# A designed minibinder on the RusA-family endonuclease of Nitrospirota: substitutions across the interface

## The covered surface

The binder covered an exposed strand of the target, open to backbone pairing, together with neighbouring helices that offered both nonpolar and acidic side chains. The target was a RusA-family crossover junction endodeoxyribonuclease from Nitrospirota, possibly one domain of it; enzymes of this family cut four-way DNA junctions. The binder was a minibinder of 66 residues.

Target sequence: MSNQAPDACSHDRLQLTLPIPPSINHQYATVKGRRILSAEGRSYKQLVGQHILMALAKDPERDRLRALFKSHDLVLFMWFYLRTALRRDLDSGLKITQDGICEALELNDNRVVEIHLYKRIDRKEPHLDVILAPCWDDTE

Starting binder sequence: DPEGALLAITLRQRRIDGRRKVEVDVPARGLPPFSFVVEAARLTLRSVPRNASPRDRRRMEAALRQ

A model of the two together, with the target as the first chain:
Amino acid sequence: MSNQAPDACSHDRLQLTLPIPPSINHQYATVKGRRILSAEGRSYKQLVGQHILMALAKDPERDRLRALFKSHDLVLFMWFYLRTALRRDLDSGLKITQDGICEALELNDNRVVEIHLYKRIDRKEPHLDVILAPCWDDTE
Amino acid sequence: DPEGALLAITLRQRRIDGRRKVEVDVPARGLPPFSFVVEAARLTLRSVPRNASPRDRRRMEAALRQ
């Protein structure tokens, strides 16, 4: 039952695995008093976009998924499997990953109305698992 | 799976009396999970603690240190 409820019963989601995003100190640089994405931050965001577009292109339901993502509010699931526990890195990893997904799919980030974040430790294979899905909660 | 994670956080956009609010649900170690609602335009961890009461901010910061 638990391995079927949200992940197994629908082709209405897009799932991908990413490397762990760079730390906040590596995502941003200060230039003339402004915080901007660093080269490493920009590269990670591009990588996210490439992964989500690849996952979509490989899915036989890609046209339906694109239509669903345009017509529904969205929920984002993120499982951070980190090498070490880092304070507040979940927020910085969330933002850059969400931005990469939304930019690649041409969606406004205000379409994401629910976010689930999980922190785990995996020292051997740090990674980030992501699911993007329509929000089926009708309680607007 | 919140049972297998060191930390689980859910952020939900809510509309109460026509205003946008964010509900934050966070499990607490050894205690029931805590939650709070703040007025916020975006789902982000950085702005949500700032808008919360001092007590809720301290609990969120403690949870995030794990």
């Amino acid at each position: 039952m638990s391995n079927q409820a949200p992940d197994a019963c629908s082709h209405d989601r897009l799932q991908l695995t990413l490397p762990i995003p760079p730390s906040i100190n590596h995502q941003y640089a200060t230039v003339k008093g402004r915080r901007i994405l660093s080269a490493e931050g920009r590269s990670y965001k591009q990588l996210v976009g490439q992964h989500i577009l690849m996952a979509l292109a490989k899915d036989p339901e890609r046209d339906r998924l694109r239509a669903l993502f345009k017509s529904h509010d969205l929920v984002l699931f993120m499982w951070f499997y980190l090498r070490t526990a880092l304070r507040r890195d979940l927020d910085s990893g969330l933002k850059i990953t969400q931005d990469g997904i939304c930019e690649a799919l041409e969606l406004n980030d205000n379409r994401v109305v629910e976010i689930h974040l999980y922190k785990r430790i995996d020292r051997k294979e740090p990674h980030l698992d992501v699911i993007l899905a329509p929000c089926w909660d009708d309680t607007e | 799976d919140p049972e297998g994670a060191l930390l689980a956080i859910t952020l939900r956009q809510r509309r109460i009396d026509g205003r946008r609010k964010v509900e934050v649900d966070v499990p607490a170690r050894g205690l029931p999970p805590f939650s709070f609602v703040v007025e916020a335009a975006r789902l982000t961890l950085r702005s949500v603690p700032r808008n919360a009461s001092p007590r809720d901010r301290r609990r969120m910061e403690a949870a995030l240190r794990q």

All structures were computed, and every effect reported here rests on a structure prediction model's scoring of the interface, not on measurement. Whether any of these designs binds is unknown.

In the starting model, binder strand 1 (Leu6 to Gln13) lay along target residues Val113 to Lys119, with backbone hydrogen bonds from Leu6, Leu7, Ile9, Leu11 and Gln13. Binder Arg12 formed a salt bridge with target Glu114. A binder loop added Arg42, paired with target Asp109; Leu43, against Val113, Glu114 and Ile115; and Leu45, against Leu90, Asp91 and Leu117. Binder Arg46, at the start of helix 1, formed a salt bridge with Asp91.

## Strand 1 at His116 and the loop before Arg42

In silico, the affinity of the Thr10Ile, Thr44Ser, Ser53Thr mutant improved over the starting design, and it became the working design. Thr10 had packed against target His116 and hydrogen-bonded to it; Ile10 kept only the packing. Thr44 had grazed Asp91, a contact Ser44 lost, and residue 53 faced no target residue in either version. The contacts did not show which substitution earned the gain.

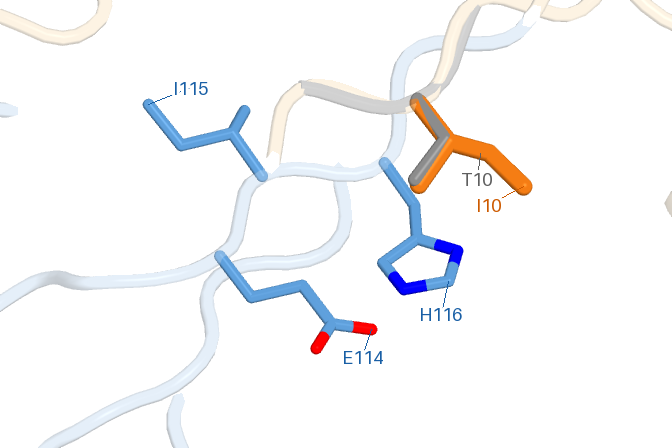
Thr10Ile near target residues Glu114, Ile115 and His116, with the old side chain in gray, the new one in orange and the target in blue. Throughout, dashed lines are the polar contacts of just the one model drawn; the text goes by what most predictions agree on, which may be fewer bonds.

The grip of the Ala41Gly mutant on the target was predicted to loosen severely, and the working design stood. Ala41 sat in the loop just before Arg42 and had no steady target contact. The model found no dependable placement for the mutant, so its contacts could not be read. One possible reason is that glycine, having no side chain, made this loop more flexible.

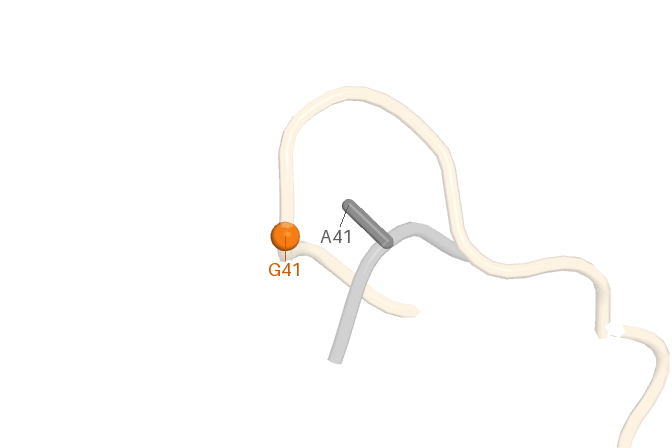
Ala41Gly, with the mutant laid onto the earlier design's pose; no target residue is close enough to be drawn.

## The contacts with Asp91 and Glu114

With Arg46His, the binder may well have bound the target just as before, by the model's estimate; the substitution was not carried forward. Arg46 had packed against target Asp91 and formed a salt bridge with it. His46 still packed there and gained a backbone hydrogen bond to Asp91, which may have offset the lost salt bridge. Binder Pro2 also lost its contact with Tyr118.

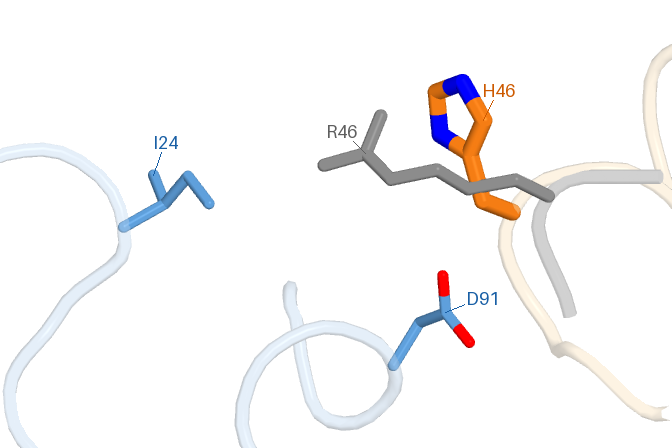
Arg46His near target residues Ile24 and Asp91.

In silico, the affinity of the Arg12Met mutant declined steeply relative to the working design, which was kept. Arg12, on strand 1, had packed against target Glu114 and formed a salt bridge with it. Methionine carries no charge to answer that glutamate, a likely reason for the decline. The predicted complex was too uncertain to show what replaced the contact.

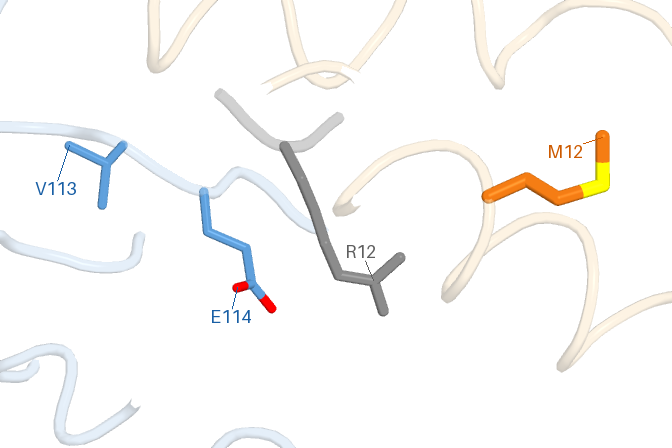
Arg12Met, laid onto the earlier design's pose, near target residues Val113 and Glu114.

## Strand 1 at His116 and the amino-terminal loop

The grip of the Ile10Ser mutant on the target neither tightened nor loosened appreciably in the prediction, and Ile10 was retained. Ile10 had packed against target His116, whereas Ser10 hydrogen-bonded to it. Position 10 thus appeared to tolerate either kind of contact. Elsewhere, Arg46 no longer packed against Asp91.

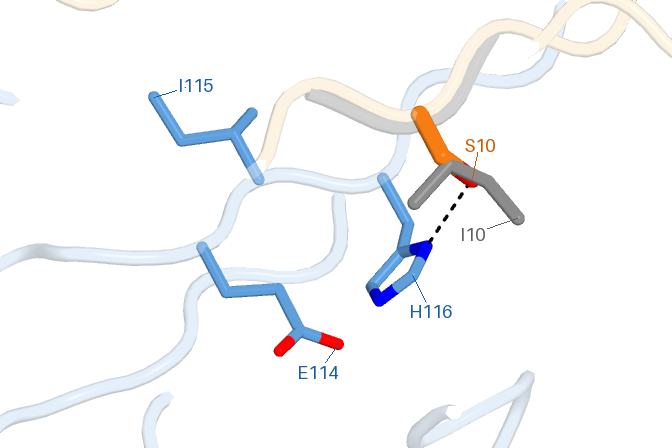
Ile10Ser near target residues Glu114, Ile115 and His116.

With Pro2Ile and Gly4Tyr together, the binder may well have bound the target far less avidly, according to the model, and the working design was unchanged. Pro2 had packed against target Tyr118, and Gly4 had made only slight contact with Arg120. No reliable arrangement emerged for the mutant. The large tyrosine side chain may have crowded this loop, but the two substitutions were never separated.

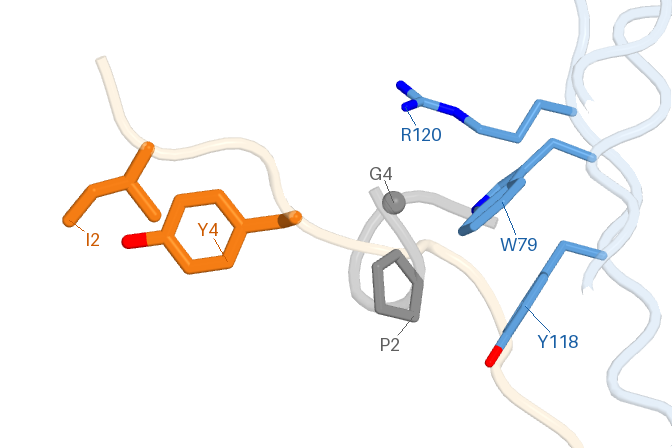
Pro2Ile and Gly4Tyr, laid onto the earlier design's pose, near target residues Trp79, Tyr118 and Arg120.

## The Val113 end of strand 1 and the Leu43 to Leu45 loop

In silico, the affinity of the Gln13Tyr, Leu45Glu, Arg46Val mutant fell far below that of the working design, which remained in place. Tyr13 kept both the backbone pairing and the packing with target Val113. Glu45 exchanged Leu45's packing on Leu90, Asp91 and Leu117 for a salt bridge with Lys95, while Val46 lost Arg46's contacts with Asp91. Binder Leu7 newly packed against Leu90, and Arg42 newly contacted Asp99 and packed against Asp109. The lost nonpolar packing at position 45 may have contributed, though the three changes cannot be told apart.

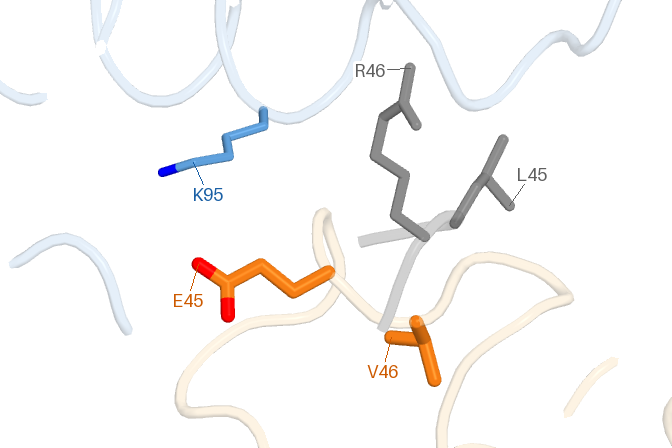
Leu45Glu and Arg46Val near target residue Lys95, with the old binder laid onto the new pose.

The grip of the Leu11Met, Gln13Lys mutant on the target tightened in the prediction, and both substitutions entered the working design. Met11 preserved the backbone pairing with target Ile115. Lys13 preserved the pairing and packing with Val113, and its side chain added a hydrogen bond to the backbone of Asn110. That extra bond may have helped, but the share owed to Met11 was not isolated.

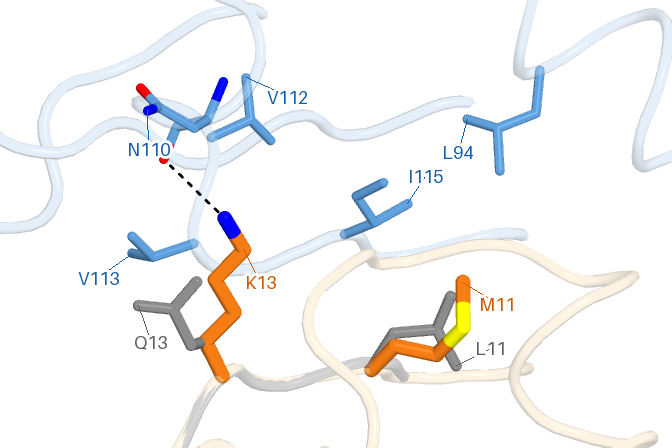
Leu11Met and Gln13Lys near target residues Leu94, Asn110, Val112, Val113 and Ile115.

With Leu43Lys, the binder may well have bound the target much less avidly, the model indicated, and Leu43 was kept. Leu43 had packed against target Val113, Glu114 and Ile115. A charged lysine probably suited this partly nonpolar patch poorly. The mutant had no trustworthy modelled pose from which to read new contacts.

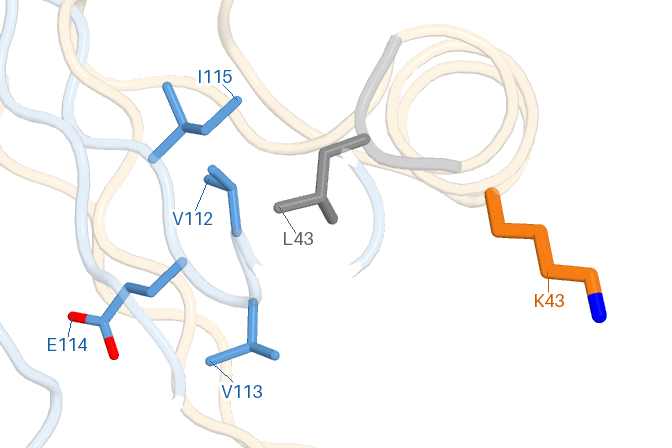
Leu43Lys, laid onto the earlier design's pose, near target residues Val112, Val113, Glu114 and Ile115.

In silico, the affinity of the Lys13Pro mutant dropped sharply relative to the working design, and Lys13 stayed. Pro13 still packed against target Val113 but lost the backbone pairing there, as well as the side-chain hydrogen bond to the backbone of Asn110. Binder Arg42 also lost its salt bridge with Asp109, and Leu43 its packing on Val113 and Glu114. New packing by Leu7 and Ile9 on Leu90, and by Ile10 on Glu114, did not compensate. Proline's poor fit to strand pairing is the likely reason.

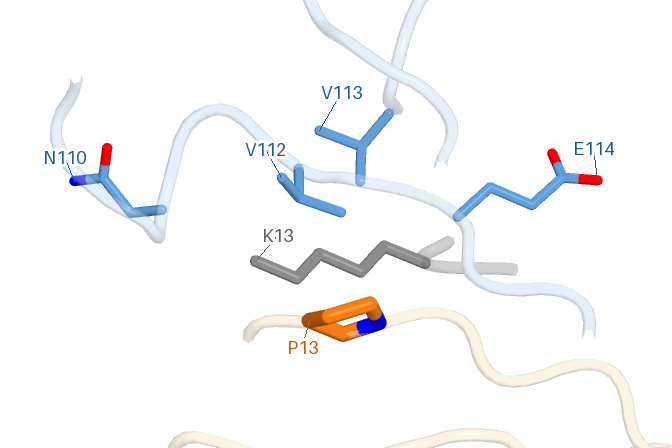
Lys13Pro near target residues Asn110, Val112, Val113 and Glu114.

The grip of the Glu3Ala, Met11Leu, Lys13Pro mutant on the target was likewise predicted to loosen greatly, and the working design stood. Ala3 grazed target Arg120 much as Glu3 had. Leu11 kept its pairing with Ile115 and added packing on Leu117. Pro13 again lost its hydrogen bonds, along with the same Arg42 and Leu43 contacts, while Ile10 packed against Glu114. Since Lys13Pro alone had been similarly damaging, it may account for most of the loss; the other two effects remained unresolved.

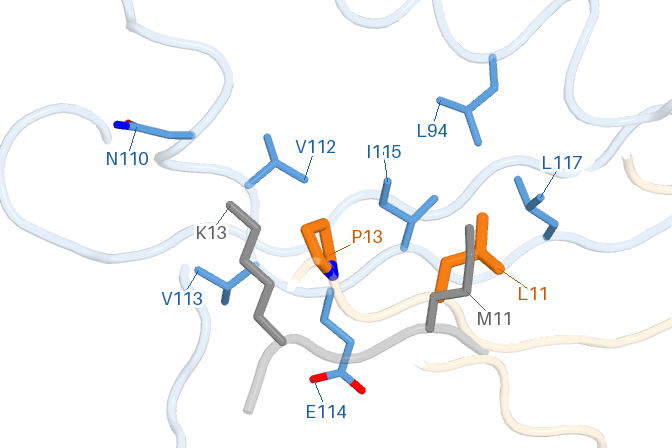
Met11Leu and Lys13Pro near target residues Leu94, Asn110, Val112, Val113, Glu114, Ile115 and Leu117.

## Strand 1 at Leu117, and strand 2

With Ile9Leu, the binder may well have bound the target about as before, in the model's estimate, and Ile9 was retained. Leu9 kept the backbone pairing with target Leu117 and also packed against it. Glu3, Ala5 and Leu7 gained packing on Arg120, Tyr81 and Tyr118 respectively. Against this, Leu6 lost its packing on Lys119 and Ile121, and Leu7 its backbone pairing with Lys119. These gains and losses may have balanced.

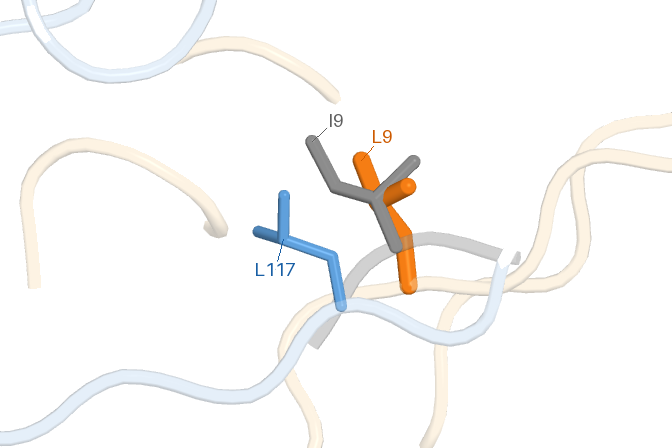
Ile9Leu near target residue Leu117.

In silico, the affinity of the Pro27Thr mutant improved over the working design, and Thr27 was carried forward. Position 27 lay on binder strand 2, without steady target contact before or after. The one recorded gain was a backbone hydrogen bond from binder Leu45 to target Asp91. Threonine generally suits a strand better than proline does, so the benefit may have come from within the binder.

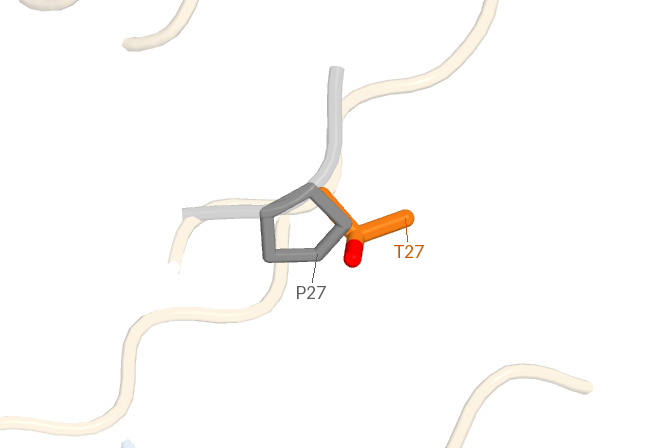
Pro27Thr; no target residue is close enough to be drawn.

## Glu114, Arg87 and helix 2

The grip of the Arg12Gln, Glu61Met mutant on the target was predicted to loosen drastically, and neither substitution was kept. Arg12 had held target Glu114, and Glu61, on helix 2, had held Arg87, each through a salt bridge. Both replacements are uncharged, which probably cost those attractions. The mutant's placement was too doubtful to interpret. Arg12Met had failed similarly by itself, but Glu61Met was never tested alone.

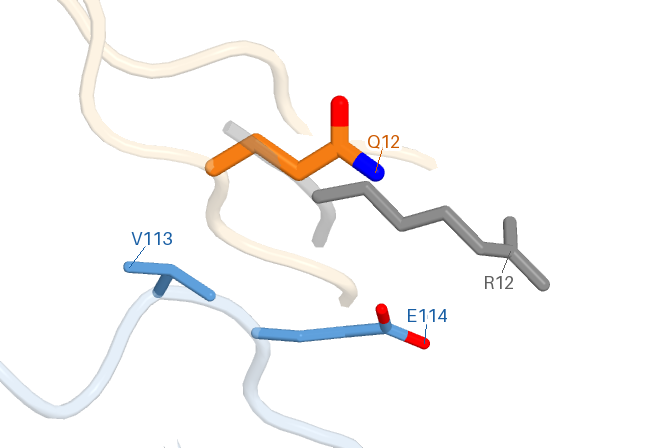
Arg12Gln near target residues Val113 and Glu114.

With Met11Ala and Leu64Val, the binder may well have bound the target less avidly, the prediction suggested, and the working design was retained. Ala11 kept the pairing with target Ile115 but lost Met11's packing on it, plausibly because its side chain is smaller. Leu64 had only skimmed Arg87 and Lys119; Val64 had no steady contact. The whole pose shifted: Leu6 lost its contacts with Lys119 and Ile121, while Leu45 packed on Leu94 and Ser47 gained a backbone hydrogen bond to Asp91. The two substitutions were not separated.

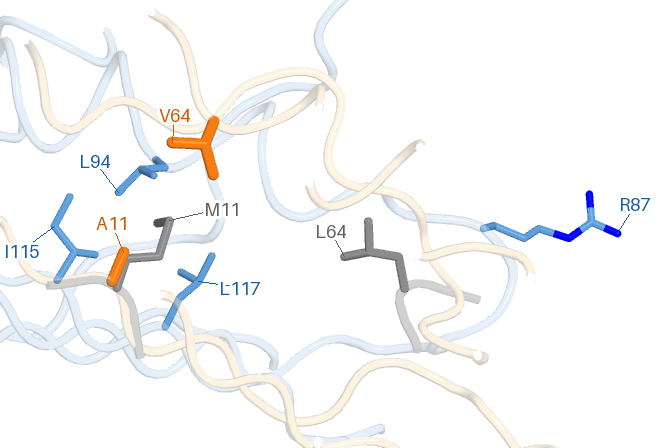
Met11Ala and Leu64Val near target residues Arg87, Leu94, Ile115 and Leu117.

## The amino-terminal loop and the Arg42 to Leu45 loop

In silico, the affinity of the Glu3Ala, Arg42Val, Leu43Lys mutant declined relative to the working design, which again stood. Ala3 lost the backbone hydrogen bond to target Arg120, Val42 lost the salt bridge with Asp109, and Lys43 merely brushed Asn110 in place of Leu43's packing. Leu45 moved from Leu90 and Asp91 to Val113 and Ile115, and Arg46 came near the like-charged Lys95. Leu43Lys had been harmful alone, so it may have contributed here; the other shares are unknown.

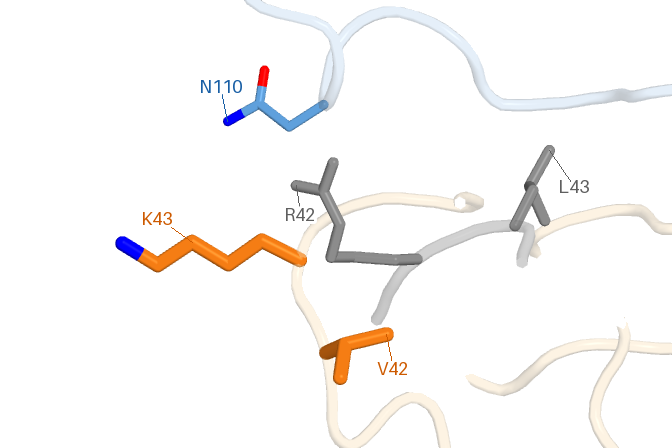
Arg42Val and Leu43Lys near target residue Asn110, with the old binder laid onto the new pose.

## The resulting interface

The best design overall was the Pro27Thr mutant, which also carried Thr10Ile, Leu11Met, Gln13Lys, Thr44Ser and Ser53Thr. Its predicted affinity was far better than that of the starting design.

Final binder sequence: DPEGALLAIIMRKRRIDGRRKVEVDVTARGLPPFSFVVEAARLSLRSVPRNATPRDRRRMEAALRQ

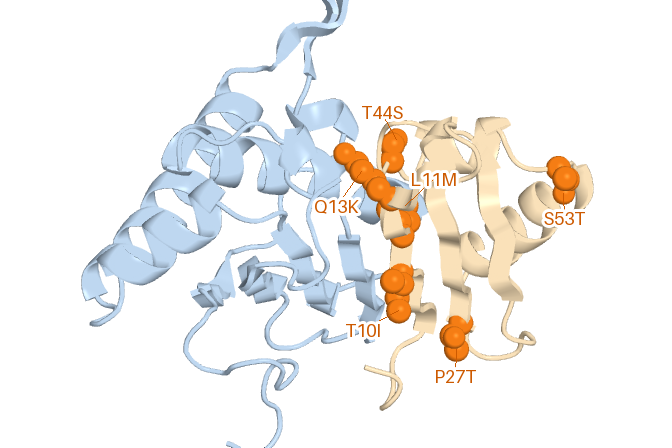
The whole final complex, with the target in pale blue, the binder in pale orange and the side chains that differ from the start as orange spheres.

## What this target wants from a binder

The predictions favored a binder strand paired with target residues Val113 to Lys119. Within it, position 12 called for a positive charge facing Glu114; the uncharged replacements fared badly, although glutamine was tried only alongside Glu61Met. Position 13 favored lysine, which could reach the backbone of Asn110, and proline there should be avoided. Position 9 accepted isoleucine or leucine, and position 10 accepted isoleucine or serine against His116. Methionine served well at position 11, while the case against alanine was tied to Leu64Val.

In the adjoining loop, position 43 needed a nonpolar side chain for Val113, Glu114 and Ile115, and lysine should be avoided. Leucine at 45 and arginine at 42 also seemed worth keeping, though their replacements were tested only in combinations. Position 46 tolerated arginine or histidine near Asp91. Glycine at 41 was best avoided despite that residue's lack of target contact, and threonine at 27 was favored for reasons the interface did not reveal.

Glu61 offered a sensible partner for Arg87, and the amino-terminal loop was best left with Pro2 and Gly4, but both points rest on combined substitutions.